# Nanobody mutations at an aromatic, charge-flanked site on DifB

The target, DifB protein from Actinomycetes, presents a site that mixes aromatic and aliphatic side chains with acidic and basic ones, many of them on loops. A binder has to cover the nonpolar surface while leaving the charged groups either solvated or paired. The binder here is a 120-residue nanobody (VHH). All structures and outcomes below are computed predictions, and none has been tested by experiment.

Target sequence: MTPAELRTTLLEFALSLPEAWRDAPWGEEDVVVKVRKKIFAFLGSDEDPSSVTVKLRDGHGHAMSLPGAKPTGYGLGRHGWVSLPLAEVAEDVELLCDWVEESYRLVAPKTLVARLDADADPAV

Starting nanobody: QLQLQESGPGLVKPSETLSLTCTVSGGSIEEEFPLWSWIRQPPGKGLEWIGHINYEGETKYNPSLKNRVTISVDTSKNQFSLKLSSVTAADTAVYYCARILALTGLIDSRGQGTLVTVSS

Computed backbone of the complex, before any changes:
Amino acid sequence: MTPAELRTTLLEFALSLPEAWRDAPWGEEDVVVKVRKKIFAFLGSDEDPSSVTVKLRDGHGHAMSLPGAKPTGYGLGRHGWVSLPLAEVAEDVELLCDWVEESYRLVAPKTLVARLDADADPAV
Amino acid sequence: QLQLQESGPGLVKPSETLSLTCTVSGGSIEEEFPLWSWIRQPPGKGLEWIGHINYEGETKYNPSLKNRVTISVDTSKNQFSLKLSSVTAADTAVYYCARILALTGLIDSRGQGTLVTVSS
């Protein structure tokens, strides 16, 4: 999967989450996905090999172990945000989608997270 | 109450450098998540983001302007500044400084704006 294809897949997955919406606060070079007013995924631009930036807690250690992974700039890295170059992780689409969802769960209102839990609730 | 105020020359000659300063009052520029931003609105057009800086000096610039833009921060004066080099008539606009939050991308404070005209 190319970085551009992976980015498109991640954008589509992020937009599938409850009340997720696309914005470009700094222009189309800087696409983000939001829930309510808050960003949960930065997907950058198609101009350079794209990266994905997400907030992690459980996945943070694993994400930081990947080639080219960096704590996110502007002080965000001290608060769990990780930036991942898509070229280095292009074969891990399921893992990246899981991390986009984790970021959503950390950022979104509890009522919206509860909707995801209800959809994922396994039969006991 | 956080307030931002632009200052600098309202008239700049073509090929020269446009230079503006934003003074922040009623709050500290040394906040972790704010992106101290420059935005402009050319006559009859929408807002165009120029770039931003955080208090630690990390910058990002609009790719269409990046070769001509320098944004800097002076935390001791609670100020940040814009320099736009090699200006032309196309750079005539109302220039605003703004506080944009990194985690929302929303402007939560903006200056009143200052018109800068590029003319001979």

Numbering runs sequentially along each chain and follows no antibody scheme. Mutations are always in the binder, and each variant is compared with the parent, meaning the best design up to that point.

## E32D/Y55K/E58A

In the starting binder, E32 of CDR1 lies against target G75, forms a salt bridge with R78 and hydrogen-bonds to H79. In CDR2, Y55 grazes target R78, while E58 rests on target G73 and Y74 and hydrogen-bonds to the Y74 backbone.

The binder is changed by E32D/Y55K/E58A, and what follows for predicted binding is severe impairment. No reliable binding pose emerges. Shortening both glutamates may break their polar contacts, and lysine may repel target R78, but these effects cannot be separated here.

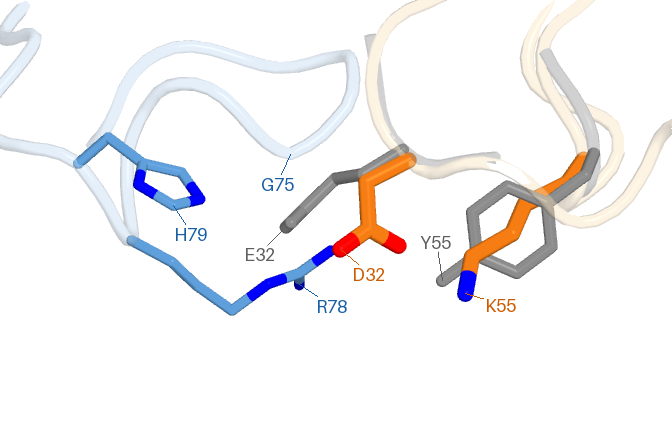
E32D and Y55K laid onto the parent's pose, with old side chains in gray, new ones in orange and target G75, R78 and H79 in blue. These views use one predicted model apiece and draw its polar contacts as dashes; a bond that most other predictions lack is treated as absent in the text.

## N54L

Binder N54, in CDR2, sits against target Y74. Consider N54L, which worsens predicted binding sharply.

The variant cannot be placed on the target with any certainty. Leucine might seem a good partner for an aromatic ring, so the result suggests that this position depends on the smaller size or polarity of the amide.

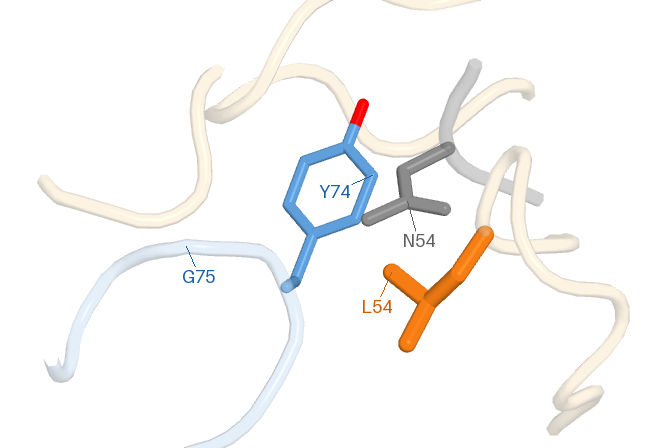
N54L beside target Y74 and G75.

## K60T

Binder K60, in CDR2, forms a salt bridge with target D30. K60T within this binding region is predicted to strongly disfavor binding.

The complex has no dependable arrangement. Threonine is short and neutral, so the likely cost is the loss of a charged partner for the target's acidic loop.

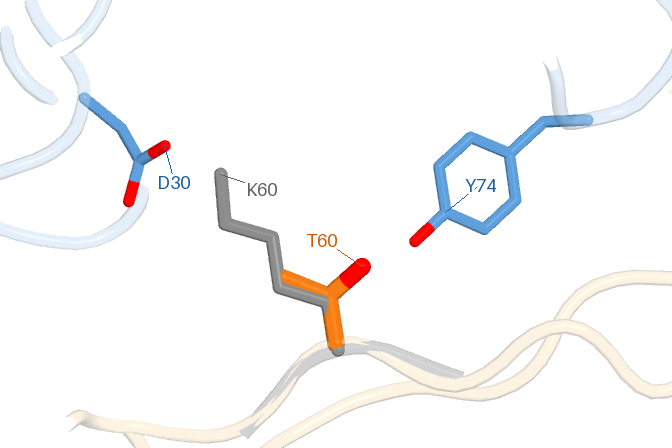
K60T laid onto the parent's pose, with target D30 and Y74.

## E58D

This mutation removes one methylene from binder E58, which contacts target G73 and Y74 and hydrogen-bonds to the latter's backbone. Honestly, the E58D mutant looks like a large step backward in the prediction.

Its pose is unresolved. Because aspartate keeps the charge, reach is probably what matters: the carboxylate has to extend as far as the target backbone.

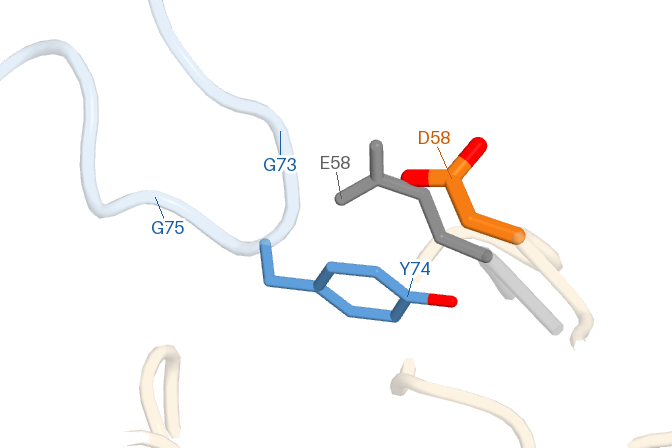
E58D with target G73, Y74 and G75.

## E32V/E56P/I100N

Binder E32 and E56 (CDR2) both pair with target R78, and E32 also contacts target G75 and H79. Binder I100, in CDR3, leans on target W26. The model suggests that E32V/E56P/I100N leaves affinity far lower than before.

No trustworthy complex results. Both carboxylates facing target R78 are gone, proline restricts the backbone, and a nonpolar contact residue turns polar. Any of these could contribute.

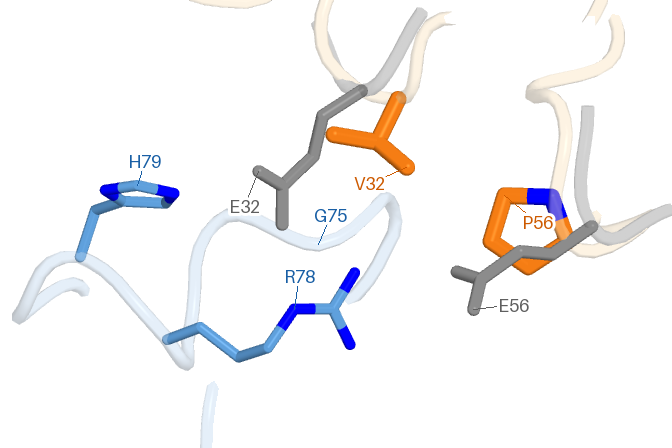
E32V and E56P laid onto the parent's pose, with target G75, R78 and H79.

## L35Y

Binder L35, in CDR1, touches both W26 and Y74 of the target. The binder is changed by L35Y, and the computed consequence is a major loss of binding.

The nanobody finds no well-defined position. A plausible explanation is that the space beside the two target rings cannot accommodate a third ring and its hydroxyl.

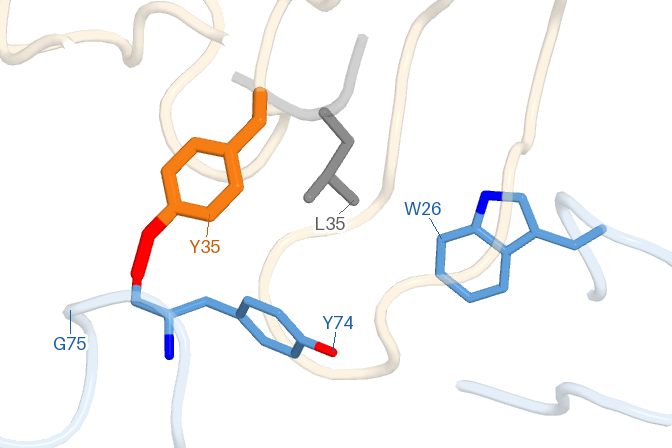
L35Y with target W26, Y74 and G75.

## L35I/L103N/T104G

Alongside L35, with its two aromatic contacts, this variant alters two CDR3 residues. L103 makes a backbone-to-backbone hydrogen bond with target I39 and nestles against L76 and W81. T104 bonds through its backbone to target K34 and lies along K37.

Consider L35I/L103N/T104G, which greatly worsens modelled binding. There is no credible pose to inspect. Asparagine may suit the nonpolar patch poorly and glycine may loosen the loop, but the change at position 35 could equally be responsible.

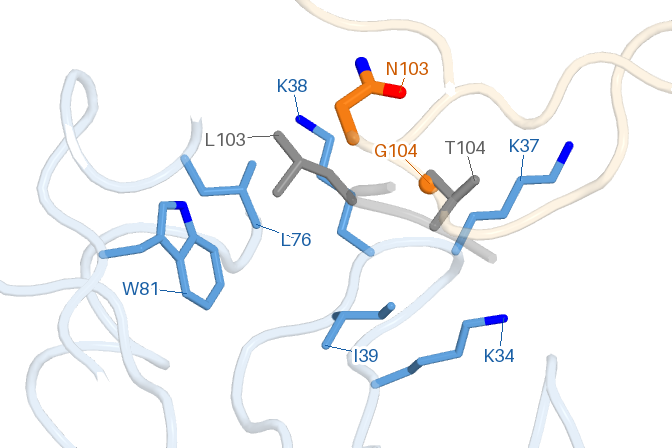
L103N and T104G laid onto the parent's pose, with target K34, K37, K38, I39, L76 and W81.

## L35I

Here the binder's leucine against target W26 and Y74 is exchanged for its isomer, with nothing else altered. L35I alone is predicted to disfavor binding heavily.

The placement is again uncertain, so this mutation could by itself account for the preceding result. Isoleucine has the same volume as leucine but branches closer to the backbone. Together with L35Y, this points to a requirement for leucine's particular shape.

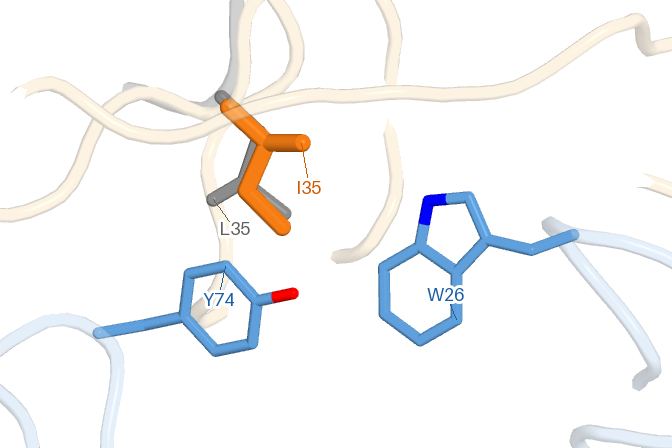
L35I with target W26 and Y74.

## H52Y/Y55Q/A102M

Binder H52, in CDR2, contacts target W26 and Y74 and hydrogen-bonds to Y74, while binder Y55 skims target R78. In CDR3, A102 only just reaches target W26, I39, F42 and L76.

The H52Y/Y55Q/A102M mutant looks like a serious setback for predicted binding. It yields no convincing pose. Tyrosine may crowd the target's rings, or methionine may be too long for its space, but neither is tested alone. The starting design is still the parent.

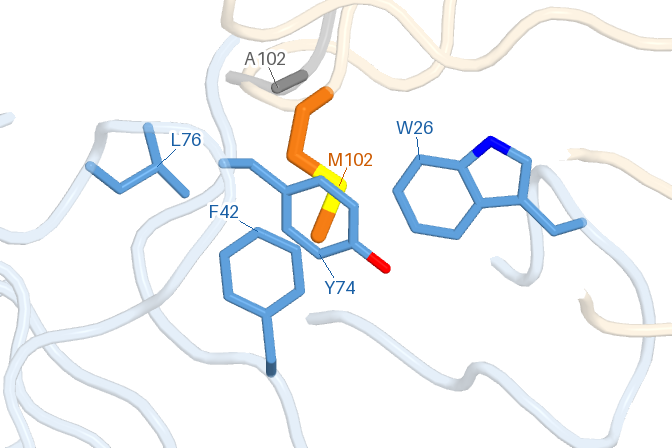
A102M with target W26, F42, Y74 and L76.

## A102I

The methyl group of binder A102 sits at the edge of contact with target W26, I39, F42 and L76. The model suggests that A102I leaves affinity much higher than before.

I102 presses against target Y74 and L76. It probably fills a hydrophobic space that alanine leaves mostly empty, burying more surface with a fairly rigid side chain. The methionine variant does not contradict this, since it has a different shape here and two other mutations. A102I is carried forward.

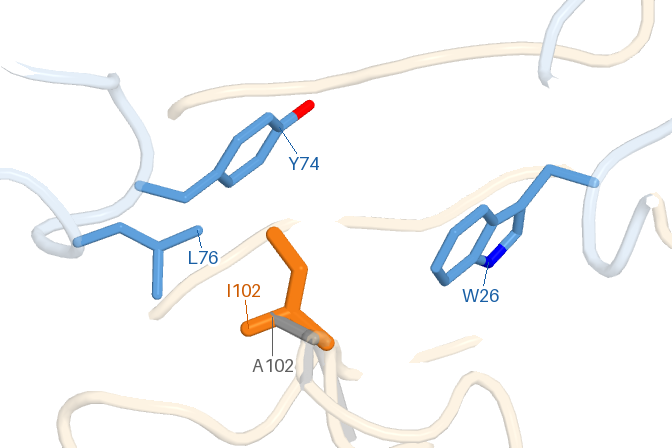
A102I with target W26, Y74 and L76.

## T59D

Binder T59, in CDR2, hydrogen-bonds through its backbone to target Y74. The new parent is changed by T59D, and what follows for predicted binding is enhancement.

D59 makes only glancing contact with target Y74 in this structure, so the contacts do not explain the gain. T59D joins A102I in the parent.

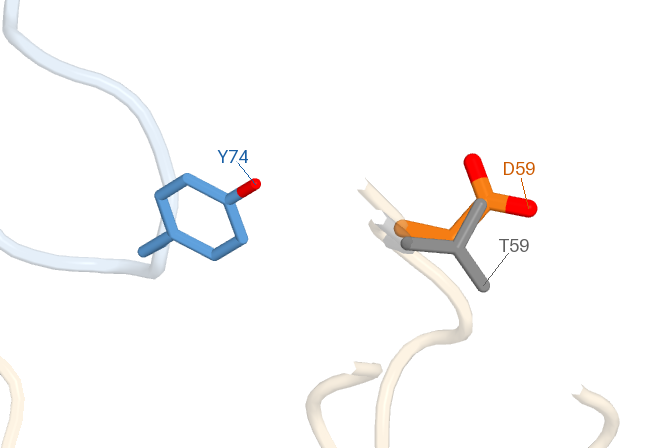
T59D beside target Y74.

## I100W

In the current parent, I100 of CDR3 only brushes target W26. Consider I100W, which tends to leave predicted binding alone.

W100 does settle against target W26, but elsewhere the binder's framework residue P63 loses its contact with target E29. The two changes may offset each other, or contact from this position may count for little. The parent keeps I100.

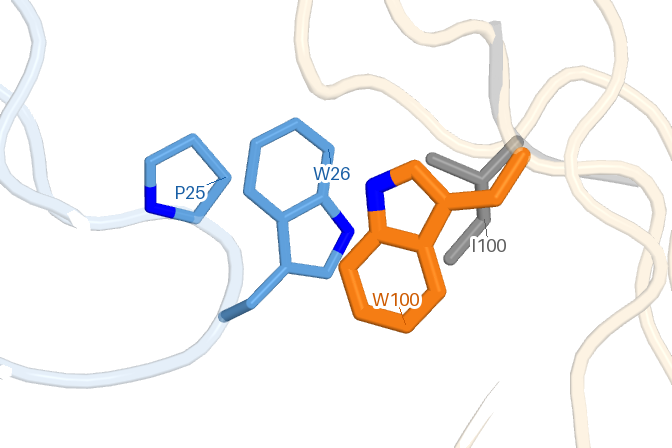
I100W with target P25 and W26.

## G105M

Binder G105, in CDR3, has marginal contact with target P25, W26 and I39. G105M within this loop strongly disfavors computed binding.

M105 packs against target P25 and I39, so the added contacts alone do not account for the loss. Glycine may permit a backbone conformation or a close approach that a long side chain disturbs. The mutation is not kept.

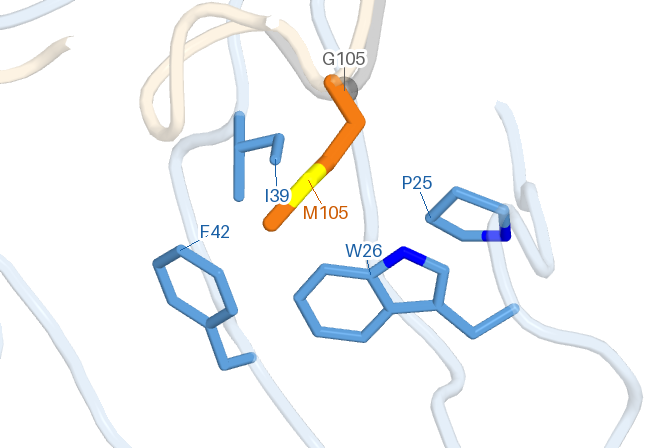
G105M with target P25, W26, I39 and F42.

## L106W

Binder L106, also in CDR3, lies against target K37. Honestly, the L106W mutant looks like a step backward in predicted affinity.

W106 contacts the same lysine and gains no other partner. Leucine may already cover the available part of that side chain, leaving the indole as bulk to be accommodated. The parent keeps L106.

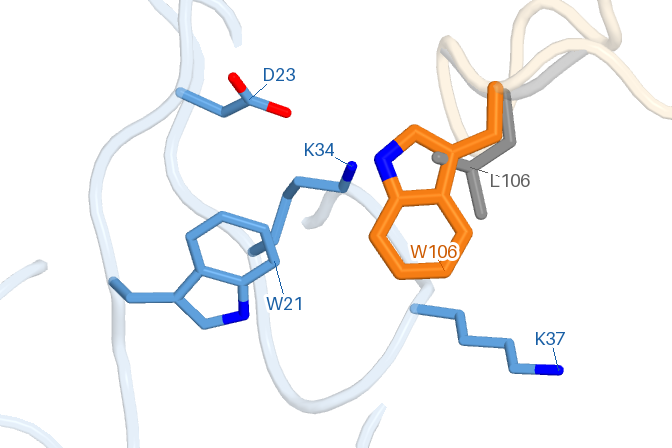
L106W with target W21, D23, K34 and K37.

## P34A/I100G/L101N

Binder P34, in CDR1, has no persistent contact with the target, and I100 and L101 in CDR3 touch target W26 only lightly. The model suggests that P34A/I100G/L101N leaves affinity higher than before.

A34 and G100 make no lasting target contact, and N101 still only grazes target W26. The differences appear elsewhere: binder I102 gains packing against target W26, as do binder E58 against target G73 and binder K60 against target D30. Meanwhile binder H52 loses its hydrogen bond to target Y74, and binder L103 comes away from target W81.

The loops may be settling into a better overall fit, though no single mutation can be credited. All three are carried forward.

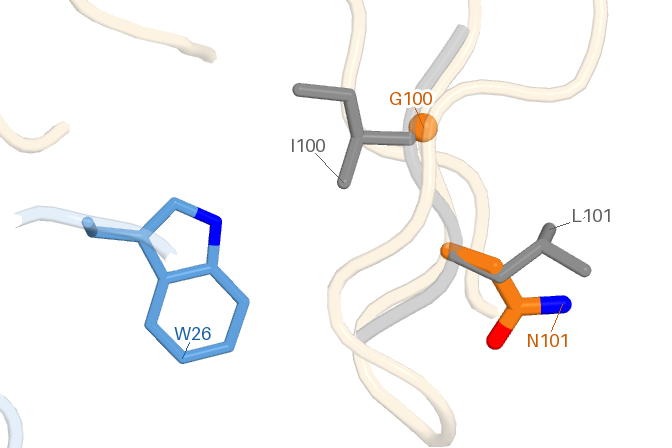
L101N and I100G near target W26.

## P34A/T59D/I100G/L101N/A102I

The best design of the series carries these five mutations and is predicted to bind far better than the starting nanobody.

Final nanobody: QLQLQESGPGLVKPSETLSLTCTVSGGSIEEEFALWSWIRQPPGKGLEWIGHINYEGEDKYNPSLKNRVTISVDTSKNQFSLKLSSVTAADTAVYYCARGNILTGLIDSRGQGTLVTVSS

Its modelled interface is well defined. Binder I102 contacts target W26, F42, Y74 and L76, and binder D59 shows the backbone hydrogen bond to target Y74 that T59 makes in the starting design.

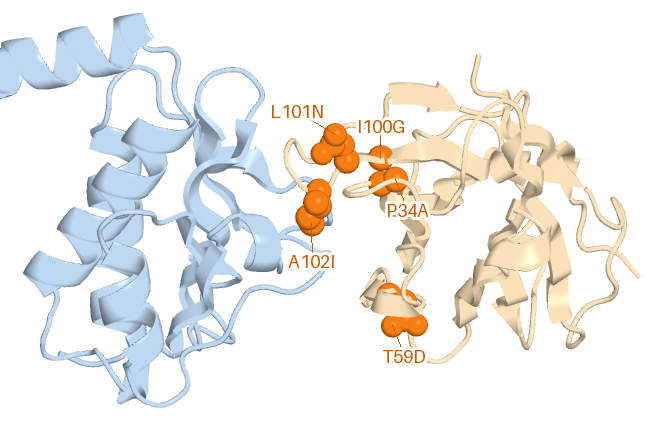
The whole final complex, with the target in pale blue, the binder in pale orange and side chains that differ from the start as orange spheres.

## What DifB wants from a binder

The predictions favor closely fitted nonpolar side chains around target W26, Y74 and L76. Isoleucine at binder position 102 gives the clearest single gain, and position 35 prefers leucine to either its isomer or tyrosine. Binder F33, W49, H52 and L103 complete this surface, although none is tested individually.

At the rim, the predictions favor polar groups with suitable reach: asparagine at binder position 54 against target Y74, glutamate at 58 for that residue's backbone, and lysine at 60 for target D30. Aspartate is preferred to threonine at 59, for reasons that remain unclear. Binder E32 stays paired with target R78 and H79, and the CDR3 backbone at 103 and 104 bonds to target I39 and K34.

The same predictions argue against shortening E58, replacing K60 with a short neutral residue, making position 54 hydrophobic, or adding bulk at G105 and L106. Position 100 does not appear to need a large side chain, since tryptophan brings no net gain and glycine is favored in combination with A34 and N101. Added hydrophobic bulk is best placed where the target seems to leave room for it, at binder position 102.